The target is an insertion element IS402-like domain-containing protein from the Terrabacteria group.

Target sequence: MPFRRCYPSDLTDEEWALLEPLIPAPKPGGRPAKVSRREIMNAILYVLKNGIPWRAMPHDLPHWSTVYHYFRQWQKEGVWEKAVQALVRRDRD

Starting antibody Fv, numbered sequentially along each chain: VH: EVQLVESGGGVVQPGGSLRLSCAVSGFLDDILGMHWVRQAPGKGLDWVSLINGFLNKIYYADSVKGRFTISRDSSKNSLYLQMNSLRTEDTALYYCAKELPYEFFYYGGPIGIWGQGTMVTVSS VL: DIQMTQSPSSLSASVGDRVTITCRASQSISSLLNWYQQKPGKAPKLLIYVASRLQSGVPSRFSGSGSGTDFTLTISSLQPEDFATYYCQQHYSNPRTFGPGTKVDIK

The predicted pose of the binder on its target:
Amino acid sequence: MPFRRCYPSDLTDEEWALLEPLIPAPKPGGRPAKVSRREIMNAILYVLKNGIPWRAMPHDLPHWSTVYHYFRQWQKEGVWEKAVQALVRRDRD
Amino acid sequence: EVQLVESGGGVVQPGGSLRLSCAVSGFLDDILGMHWVRQAPGKGLDWVSLINGFLNKIYYADSVKGRFTISRDSSKNSLYLQMNSLRTEDTALYYCAKELPYEFFYYGGPIGIWGQGTMVTVSS
Amino acid sequence: DIQMTQSPSSLSASVGDRVTITCRASQSISSLLNWYQQKPGKAPKLLIYVASRLQSGVPSRFSGSGSGTDFTLTISSLQPEDFATYYCQQHYSNPRTFGPGTKVDIK
């Protein structure tokens, strides 16, 4: 995989381990994913934690339109609600 | 930078309706929360509503549930508050406000950008 | 809903005074408390977030502390431009409730 700059918004391994099980598996019979789910998540967090337009995403992250597609899909599937619940629960522990 | 300008306030009788608008100049993201907050003359700040674009969720204060509807139109860079069945106790200056980014995104961010407000007066 | 209280409701102070305002939540909100300043005829301005972090452009005479249920805003040396009403707001859950405010007047 090409090396890229680490951003402060990137998931830690511990955060990824918590969030990965909440992300739906690819649908059977669908086309293979071109971009890792972790990199998609890193790009979404970059937008959220920096408050930038989707189109201003750094070019060393996945293309903004691909990232936005997954953001909306996972939003519809309830991934973000589950992620919020898991992270809030961890903070309270 | 991001600026918020509210409009649509006015004088209306109890039971009437008004639609408030918040025009956003500059960048408007579709994930950080946007709020309506009101302040009756001489009184404190009273939170009204939130649209959370990250979770695609909407929240209302109990005092306005069923009467007020928050919405956002990203193509027009605008936030709206439809106010129906207005009461005298809804008389207030209504602020549009926007969250700042925050490292613990699952709580949302602090409200850091405010408009100047639009006055709503409900009187007979 | 999380209820927020503030003490005192108002105070009078002179320029140069140290001013302390307290805020209490009806349940633990961790450190997720914000402080706002509002001058007459103006929109609120964010001063402090997450109990103790100064917002950009806010003078260092403002400081915040606390966690759990008890929080404090301190102005170390009151200036003429600091006469205003101060609100705390919990940022832990929706609805995001405000305290009733503390008015700081010229003595």

All structures and binding effects here are computed, not measured.

Once the heavy-chain swap P101W is made, the binder is predicted to grip the target far more loosely than the starting design does. Pro101, in CDR-H3, rests against the target's Lys49, Asn50 and Gly51, where a helix gives way to a loop. Tryptophan shifts to Leu48 and Lys49, while heavy-chain Phe54 loses the target's Leu48 and Phe71. A compact, rigid residue probably suits this corner better.

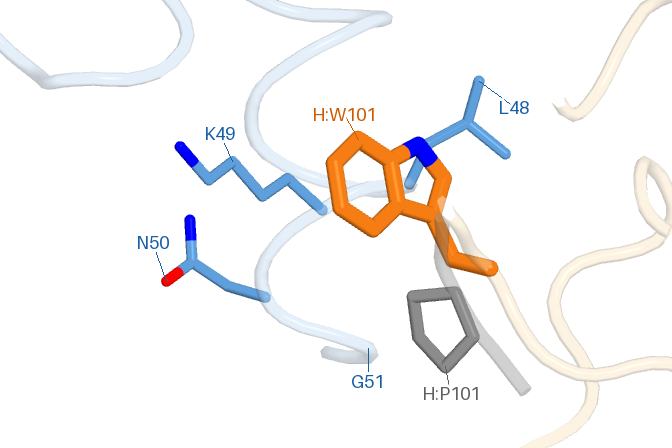
Heavy-chain P101W beside target Leu48 to Gly51, with the old side chain gray, the new one orange and target residues blue. Throughout, dashed lines are the polar contacts of just the one model drawn; a bond that most other predictions lack is treated as absent in the text.

If heavy-chain F27L, G53I, Y106M and Y107W go ahead, the starting design is expected to remain much the better binder. The variant cannot be placed reliably on the target, so its contacts are unknown. The swaps disturb packing on the target's Gly51 to Pro53 loop, a backbone link to Gln75 and a patch around Val88, so blame cannot be assigned.

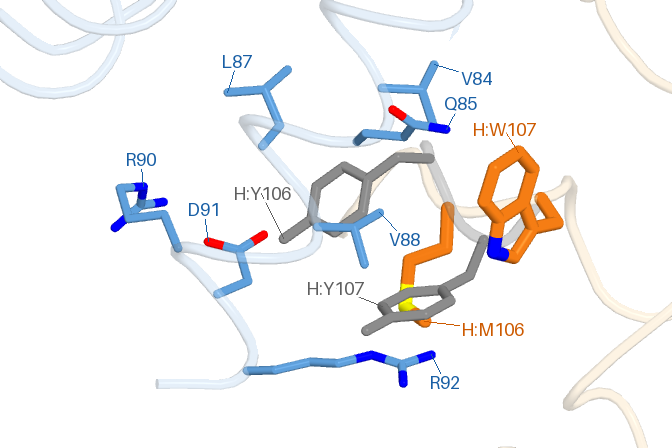
Heavy-chain Y106M and Y107W near target Val84, Leu87, Val88 and Asp91.

With heavy-chain Y107F, the modelled interaction is undermined. Both rings lie against the target's Val88, but heavy-chain Ile31 loses its contact with target Phe71, and light-chain Tyr92 stops packing against target Arg92. The missing hydroxyl has no hydrogen bond to the target in the starting model, so local contacts leave the decline unexplained.

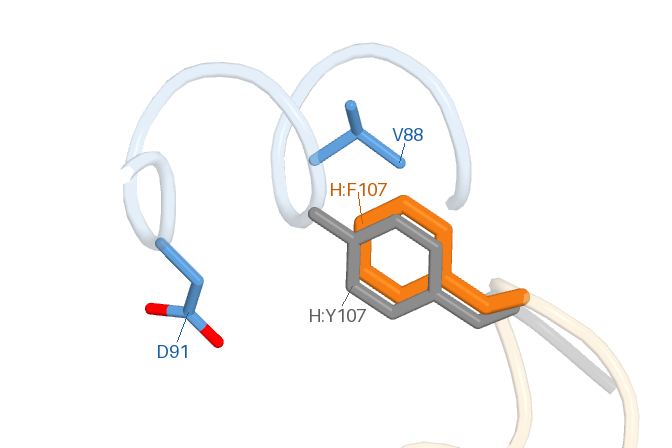
Heavy-chain Y107F with target Val88 and Asp91.

When heavy-chain Y106W is introduced, predicted binding holds steady. Like tyrosine, tryptophan covers the target's Val84, Leu87, Val88 and Asp91 and hydrogen-bonds to the aspartate, which heavy-chain Tyr107 now also reaches. This mostly hydrophobic helix face seems to accept either ring, and the starting design stays.

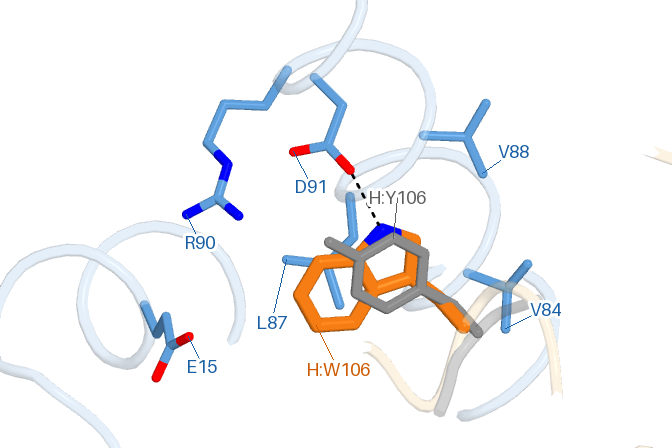
Heavy-chain Y106W against target Val84, Leu87, Val88 and Asp91.

Incorporating heavy-chain L55F, N56S and Y102F with light-chain Y92F sharply reduces predicted affinity. In CDR-H2, Phe55 keeps the target's Trp80 and Val84 but loses Glu81, while Ser56 trades packing on Gln75 for a hydrogen bond. Heavy-chain Phe102 stays peripheral. Light-chain Phe92 cannot hydrogen-bond to target Arg92, and heavy-chain Asp30 loses its bonds to target Trp54 and Tyr68. Any of these losses could contribute.

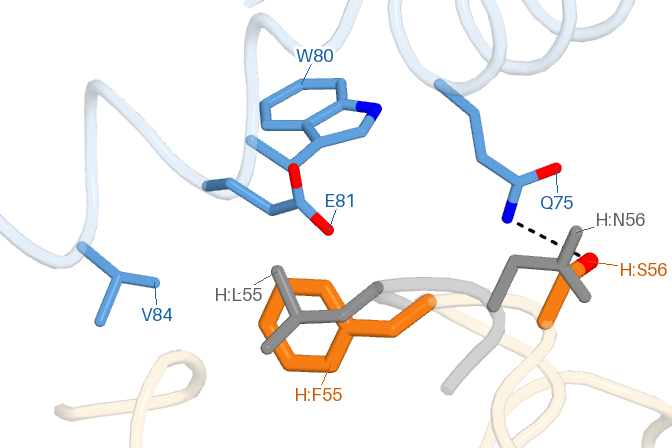
Heavy-chain L55F and N56S near target Gln75, Trp80, Glu81 and Val84.

Once heavy-chain F54Y is made, the binder's computed grip is far looser. Phe54 sits among the target's Leu48, Phe71 and Trp80, with its backbone bonded to Gln75. Tyrosine keeps most of this but exchanges Trp80 for Val84. The likely problem is the hydroxyl, which adds length and polarity in a greasy pocket without finding a partner.

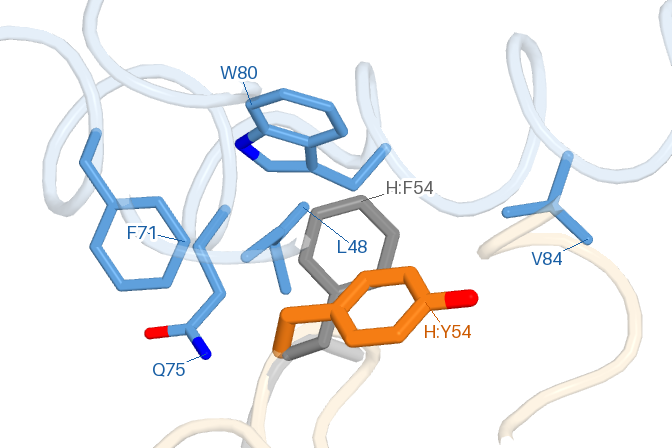
Heavy-chain F54Y among target Leu48, Phe71, Gln75, Trp80 and Val84.

If heavy-chain F54Y, K57T, P101Q and Y106S go ahead together, the starting design is predicted to bind far better. No dependable model of the complex emerges. Besides repeating the costly Tyr54, the set removes the charge that pairs with target Glu81, the rigid proline and the ring covering target Leu87 and Val88.

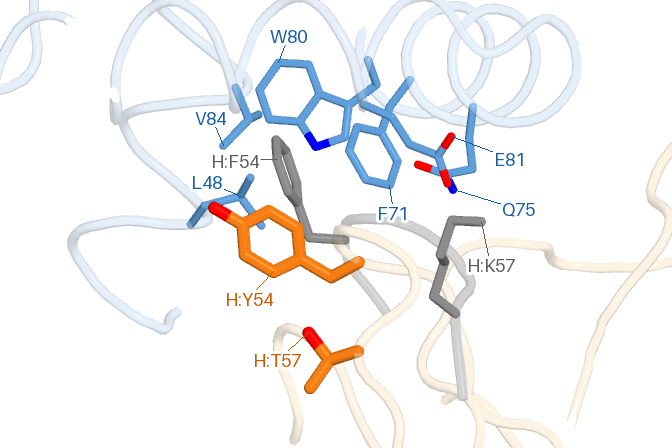
Heavy-chain F54Y and K57T near target Leu48, Phe71, Trp80 and Glu81.

With heavy-chain Y107L, the predicted interaction weakens. Leucine only grazes the target's Val88, where tyrosine packs against it, and heavy-chain Asp30 loses its hydrogen bond to target Tyr68. Since phenylalanine also falls short, hydrophobicity alone appears insufficient here.

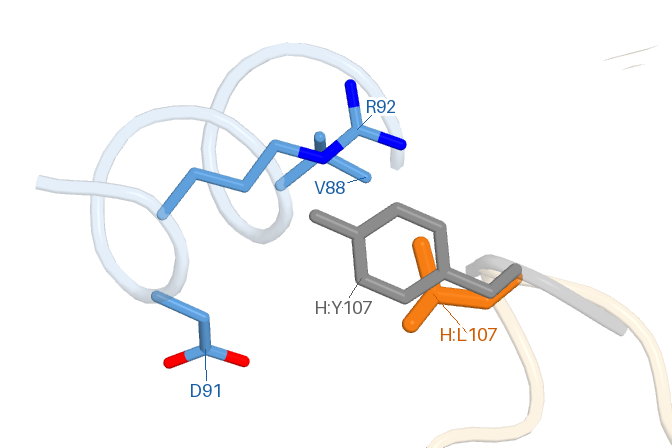
Heavy-chain Y107L near target Val88, Asp91 and Arg92.

When heavy-chain G53R, E103L, F105I and Y106F are introduced, modelled binding declines steeply, and the binder's position becomes uncertain. Arginine may crowd the backbone's approach to target Gln75, and isoleucine may cover Leu45, Leu48 and Leu87 less well than a ring. Phe106 cannot hydrogen-bond to target Asp91, and Leu103 removes a charge near target Lys49. These possibilities cannot be separated.

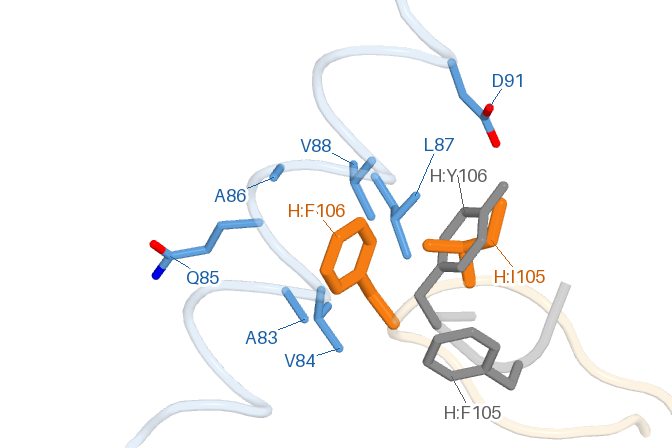
Heavy-chain Y106F and F105I, laid onto the earlier design's pose, near target Val84, Leu87, Val88 and Asp91.

Incorporating heavy-chain L32R leaves predicted affinity essentially unaltered. Leu32, in CDR-H1, only brushes the target's Leu48 and Gly51, whereas arginine packs against Leu48 and hydrogen-bonds to its backbone. Meanwhile, heavy-chain Pro101 loses the target's Asn50 and Gly51. Gain and loss may cancel, and the swap is not kept.

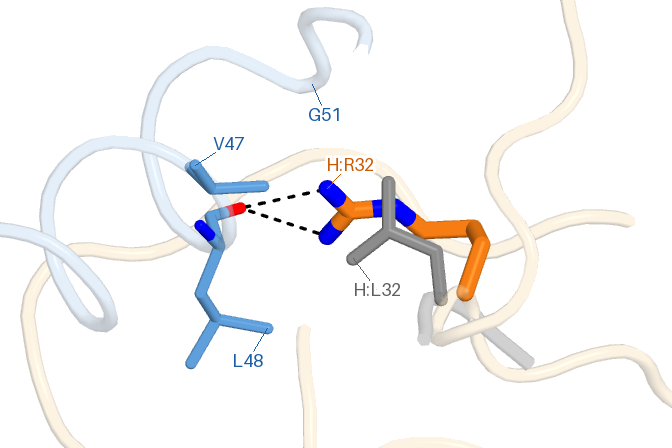
Heavy-chain L32R beside target Val47, Leu48 and Gly51.

Once heavy-chain Y102F is made alone, the binder is expected to grip more tightly. Either ring hardly reaches the target's Lys49, so direct contact does not explain the gain. Elsewhere, heavy-chain Phe54 picks up target Val84, Phe105 picks up target Lys49, and the hydrogen bond to target Asp91 passes from Tyr106 to Tyr107. CDR-H3 may be settling differently. This becomes the best design so far, although the same swap was part of an earlier set that fared badly.

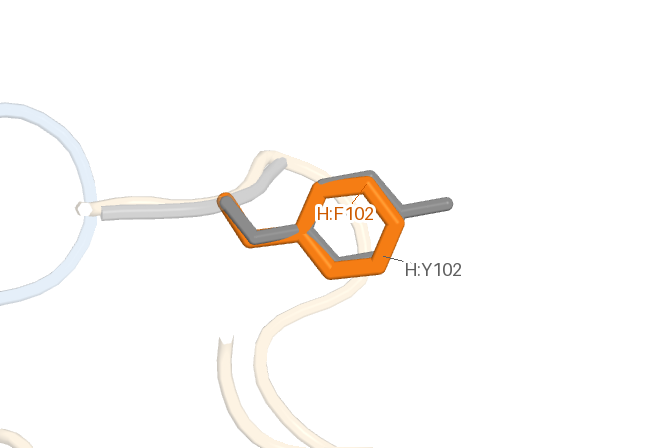
Heavy-chain Y102F, with no target residue close enough to be drawn.

If heavy-chain F54L, L55M, F105Y and Y106W are added, the best design so far is outperformed in predicted binding. Leu54 keeps the target's Leu48 and Trp80 and the backbone bond to Gln75, but gives up Phe71 and Val84. Met55 covers Trp80, Glu81 and Val84 as leucine did. Tyr105 retains Leu45, Leu48, Lys49 and Leu87, while Trp106 holds Val84, Leu87 and Val88 but leaves Asp91.

With no new contacts, the gain may come from a better fit of shapes. Y106W made little difference alone in the starting design, and no single swap can take the credit. All four are carried forward alongside Phe102.

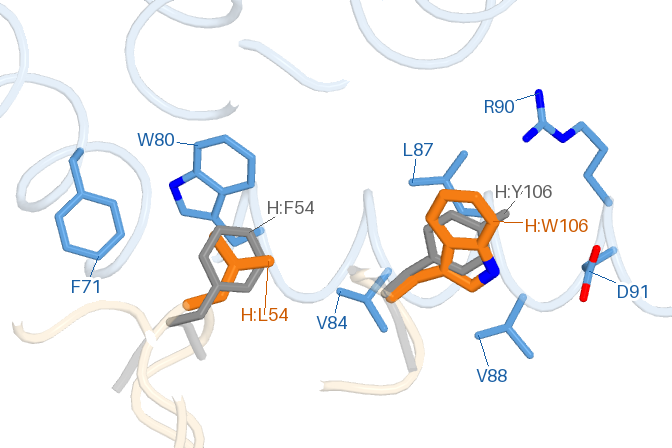
Heavy-chain F54L and Y106W near target Phe71, Trp80, Val84, Leu87 and Val88.

With heavy-chain L28P, F102G, Y105D and W106R, the computed interaction is badly undermined. Pro28 drifts from the target, while Gly102 gains a backbone hydrogen bond to target Lys49. The rings at 105 and 106 give way to charges that sit near their own kind, Asp105 by target Asp91 and Arg106 by target Arg92. Repulsion and lost hydrophobic packing plausibly outweigh the new bond.

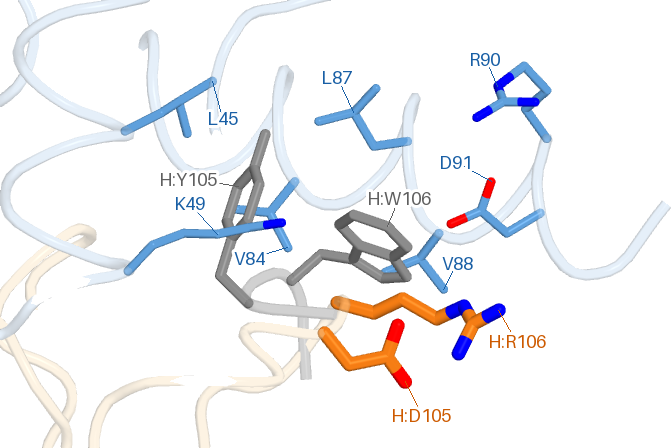
Heavy-chain Y105D and W106R near target Leu45, Lys49, Leu87, Val88 and Asp91.

When light-chain Y92G is introduced, predicted binding stays about level. Tyr92, in CDR-L3, packs against and hydrogen-bonds to the target's Arg92, while glycine makes no lasting contact. This link near the end of the target chain apparently contributes little. The best design so far keeps its tyrosine.

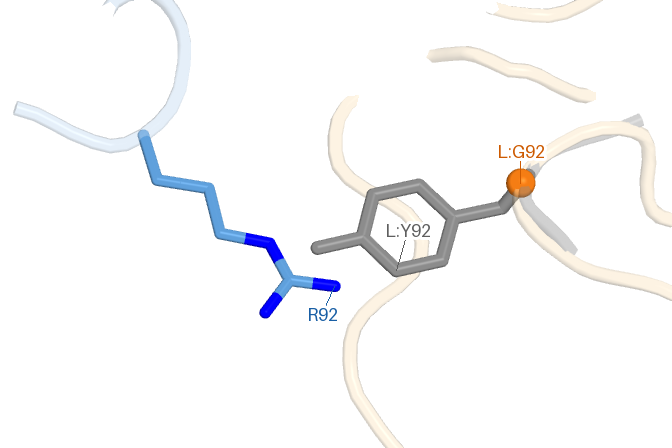
Light-chain Y92G beside target Arg92.

Incorporating heavy-chain F102K greatly reduces modelled affinity. Lysine, like phenylalanine, scarcely meets the target's Lys49, yet the neighbors rearrange. Heavy-chain Trp106 leaves target Val88 for Leu45, Trp80 and Ala83, and Tyr105 loses target Leu87. Position 102 may help shape CDR-H3, and a positive charge near Lys49 may also be unwelcome.

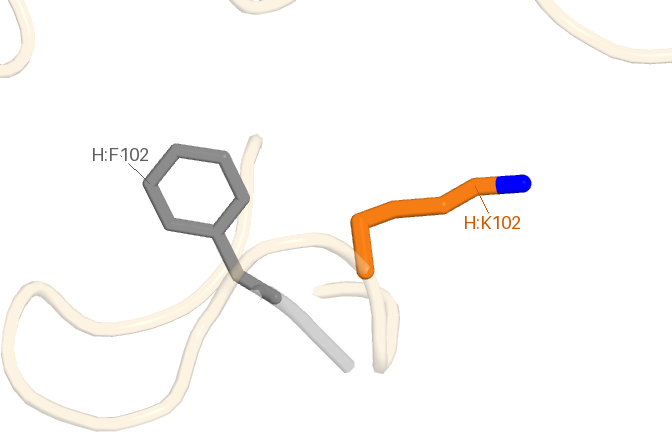
Heavy-chain F102K, with no target residue close enough to be drawn.

Once heavy-chain D29G, L54A, P101L and F102V are made, the predicted grip is far looser than that of the best design so far. The model offers no trustworthy placement. Gly29 changes a marginal contact, alanine probably underfills the pocket by target Leu48 and Trp80, and the other swaps alter two positions already shown to be sensitive.

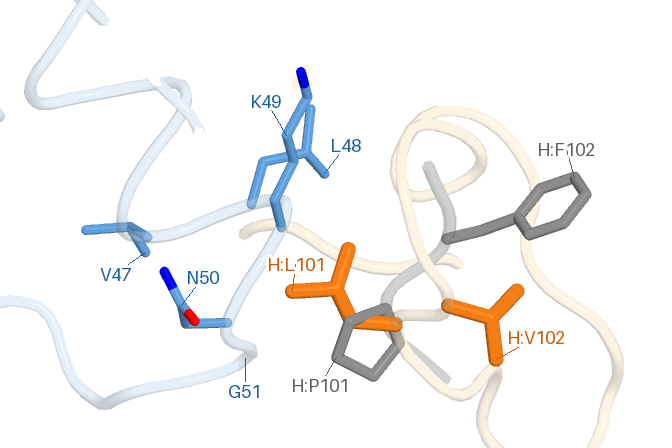
Heavy-chain P101L and F102V, laid onto the earlier design's pose, near target Val47 to Gly51.

If heavy-chain L28Q, L32H, N56L and Y107R go ahead, the best design so far is expected to remain the better binder. Gln28 stays at the fringe, His32 bonds to the target's Leu48 backbone, and Leu56 still rests on Gln75. Arg107 forms a salt bridge with target Asp91 but gives up Val88. Heavy-chain Lys57 also stops packing against target Glu81. The new polar contacts do not appear to repay the losses.

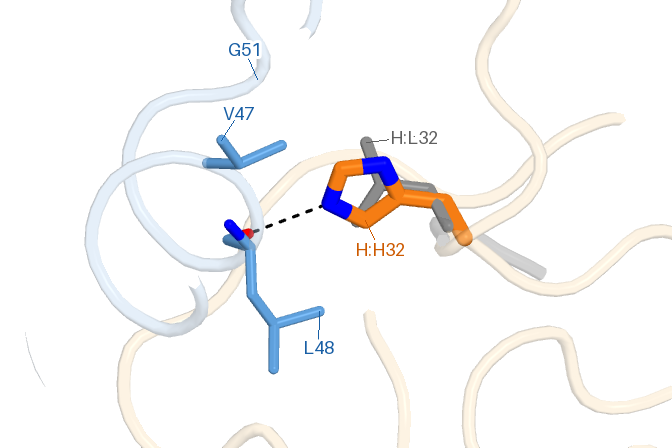
Heavy-chain L32H beside target Val47, Leu48 and Gly51.

The best design overall carries heavy-chain F54L, L55M, Y102F, F105Y and Y106W. It is predicted to bind far better than the starting design, with a confidently modelled interface.

Final sequence: VH: EVQLVESGGGVVQPGGSLRLSCAVSGFLDDILGMHWVRQAPGKGLDWVSLINGLMNKIYYADSVKGRFTISRDSSKNSLYLQMNSLRTEDTALYYCAKELPFEFYWYGGPIGIWGQGTMVTVSS VL: DIQMTQSPSSLSASVGDRVTITCRASQSISSLLNWYQQKPGKAPKLLIYVASRLQSGVPSRFSGSGSGTDFTLTISSLQPEDFATYYCQQHYSNPRTFGPGTKVDIK

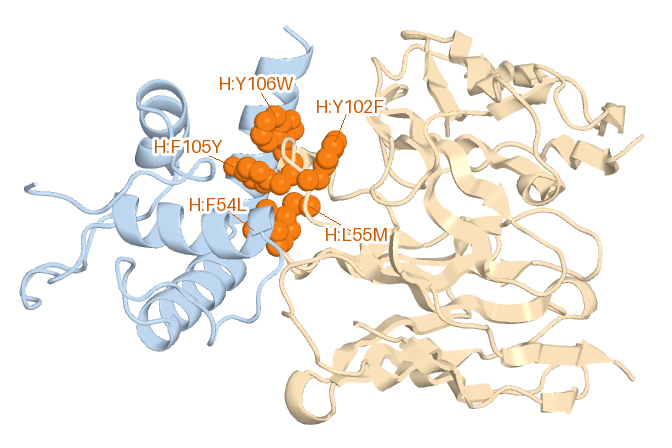
The final complex, with the target pale blue, the binder pale orange and side chains that differ from the start as orange spheres.

The predictions favor a binder that covers the target's hydrophobic helix faces, from Leu45 and Leu48 across Trp80 to Val84, Leu87 and Val88. Heavy-chain residues do most of this work: nonpolar Ile31, Leu54 and Met55, aromatic rings at 105 and 106, and tyrosine at 107 to reach both Val88 and Asp91. Compact Pro101 and phenylalanine at 102 are preferred, the latter despite minimal contact.

Around that core, the favored design keeps heavy-chain Asp30 bonded to target Trp54 and Tyr68, the backbone of Gly53 and Leu54 bonded to target Gln75, and Lys57 paired with target Glu81. Heavy-chain position 32 and light-chain position 92 look more forgiving.

The predictions argue against heavy-chain tyrosine at 54, tryptophan at 101, lysine at 102, and phenylalanine or leucine at 107. Less directly, they discourage replacing the rings at 105 and 106 with charges, especially ones that match nearby charges on the target.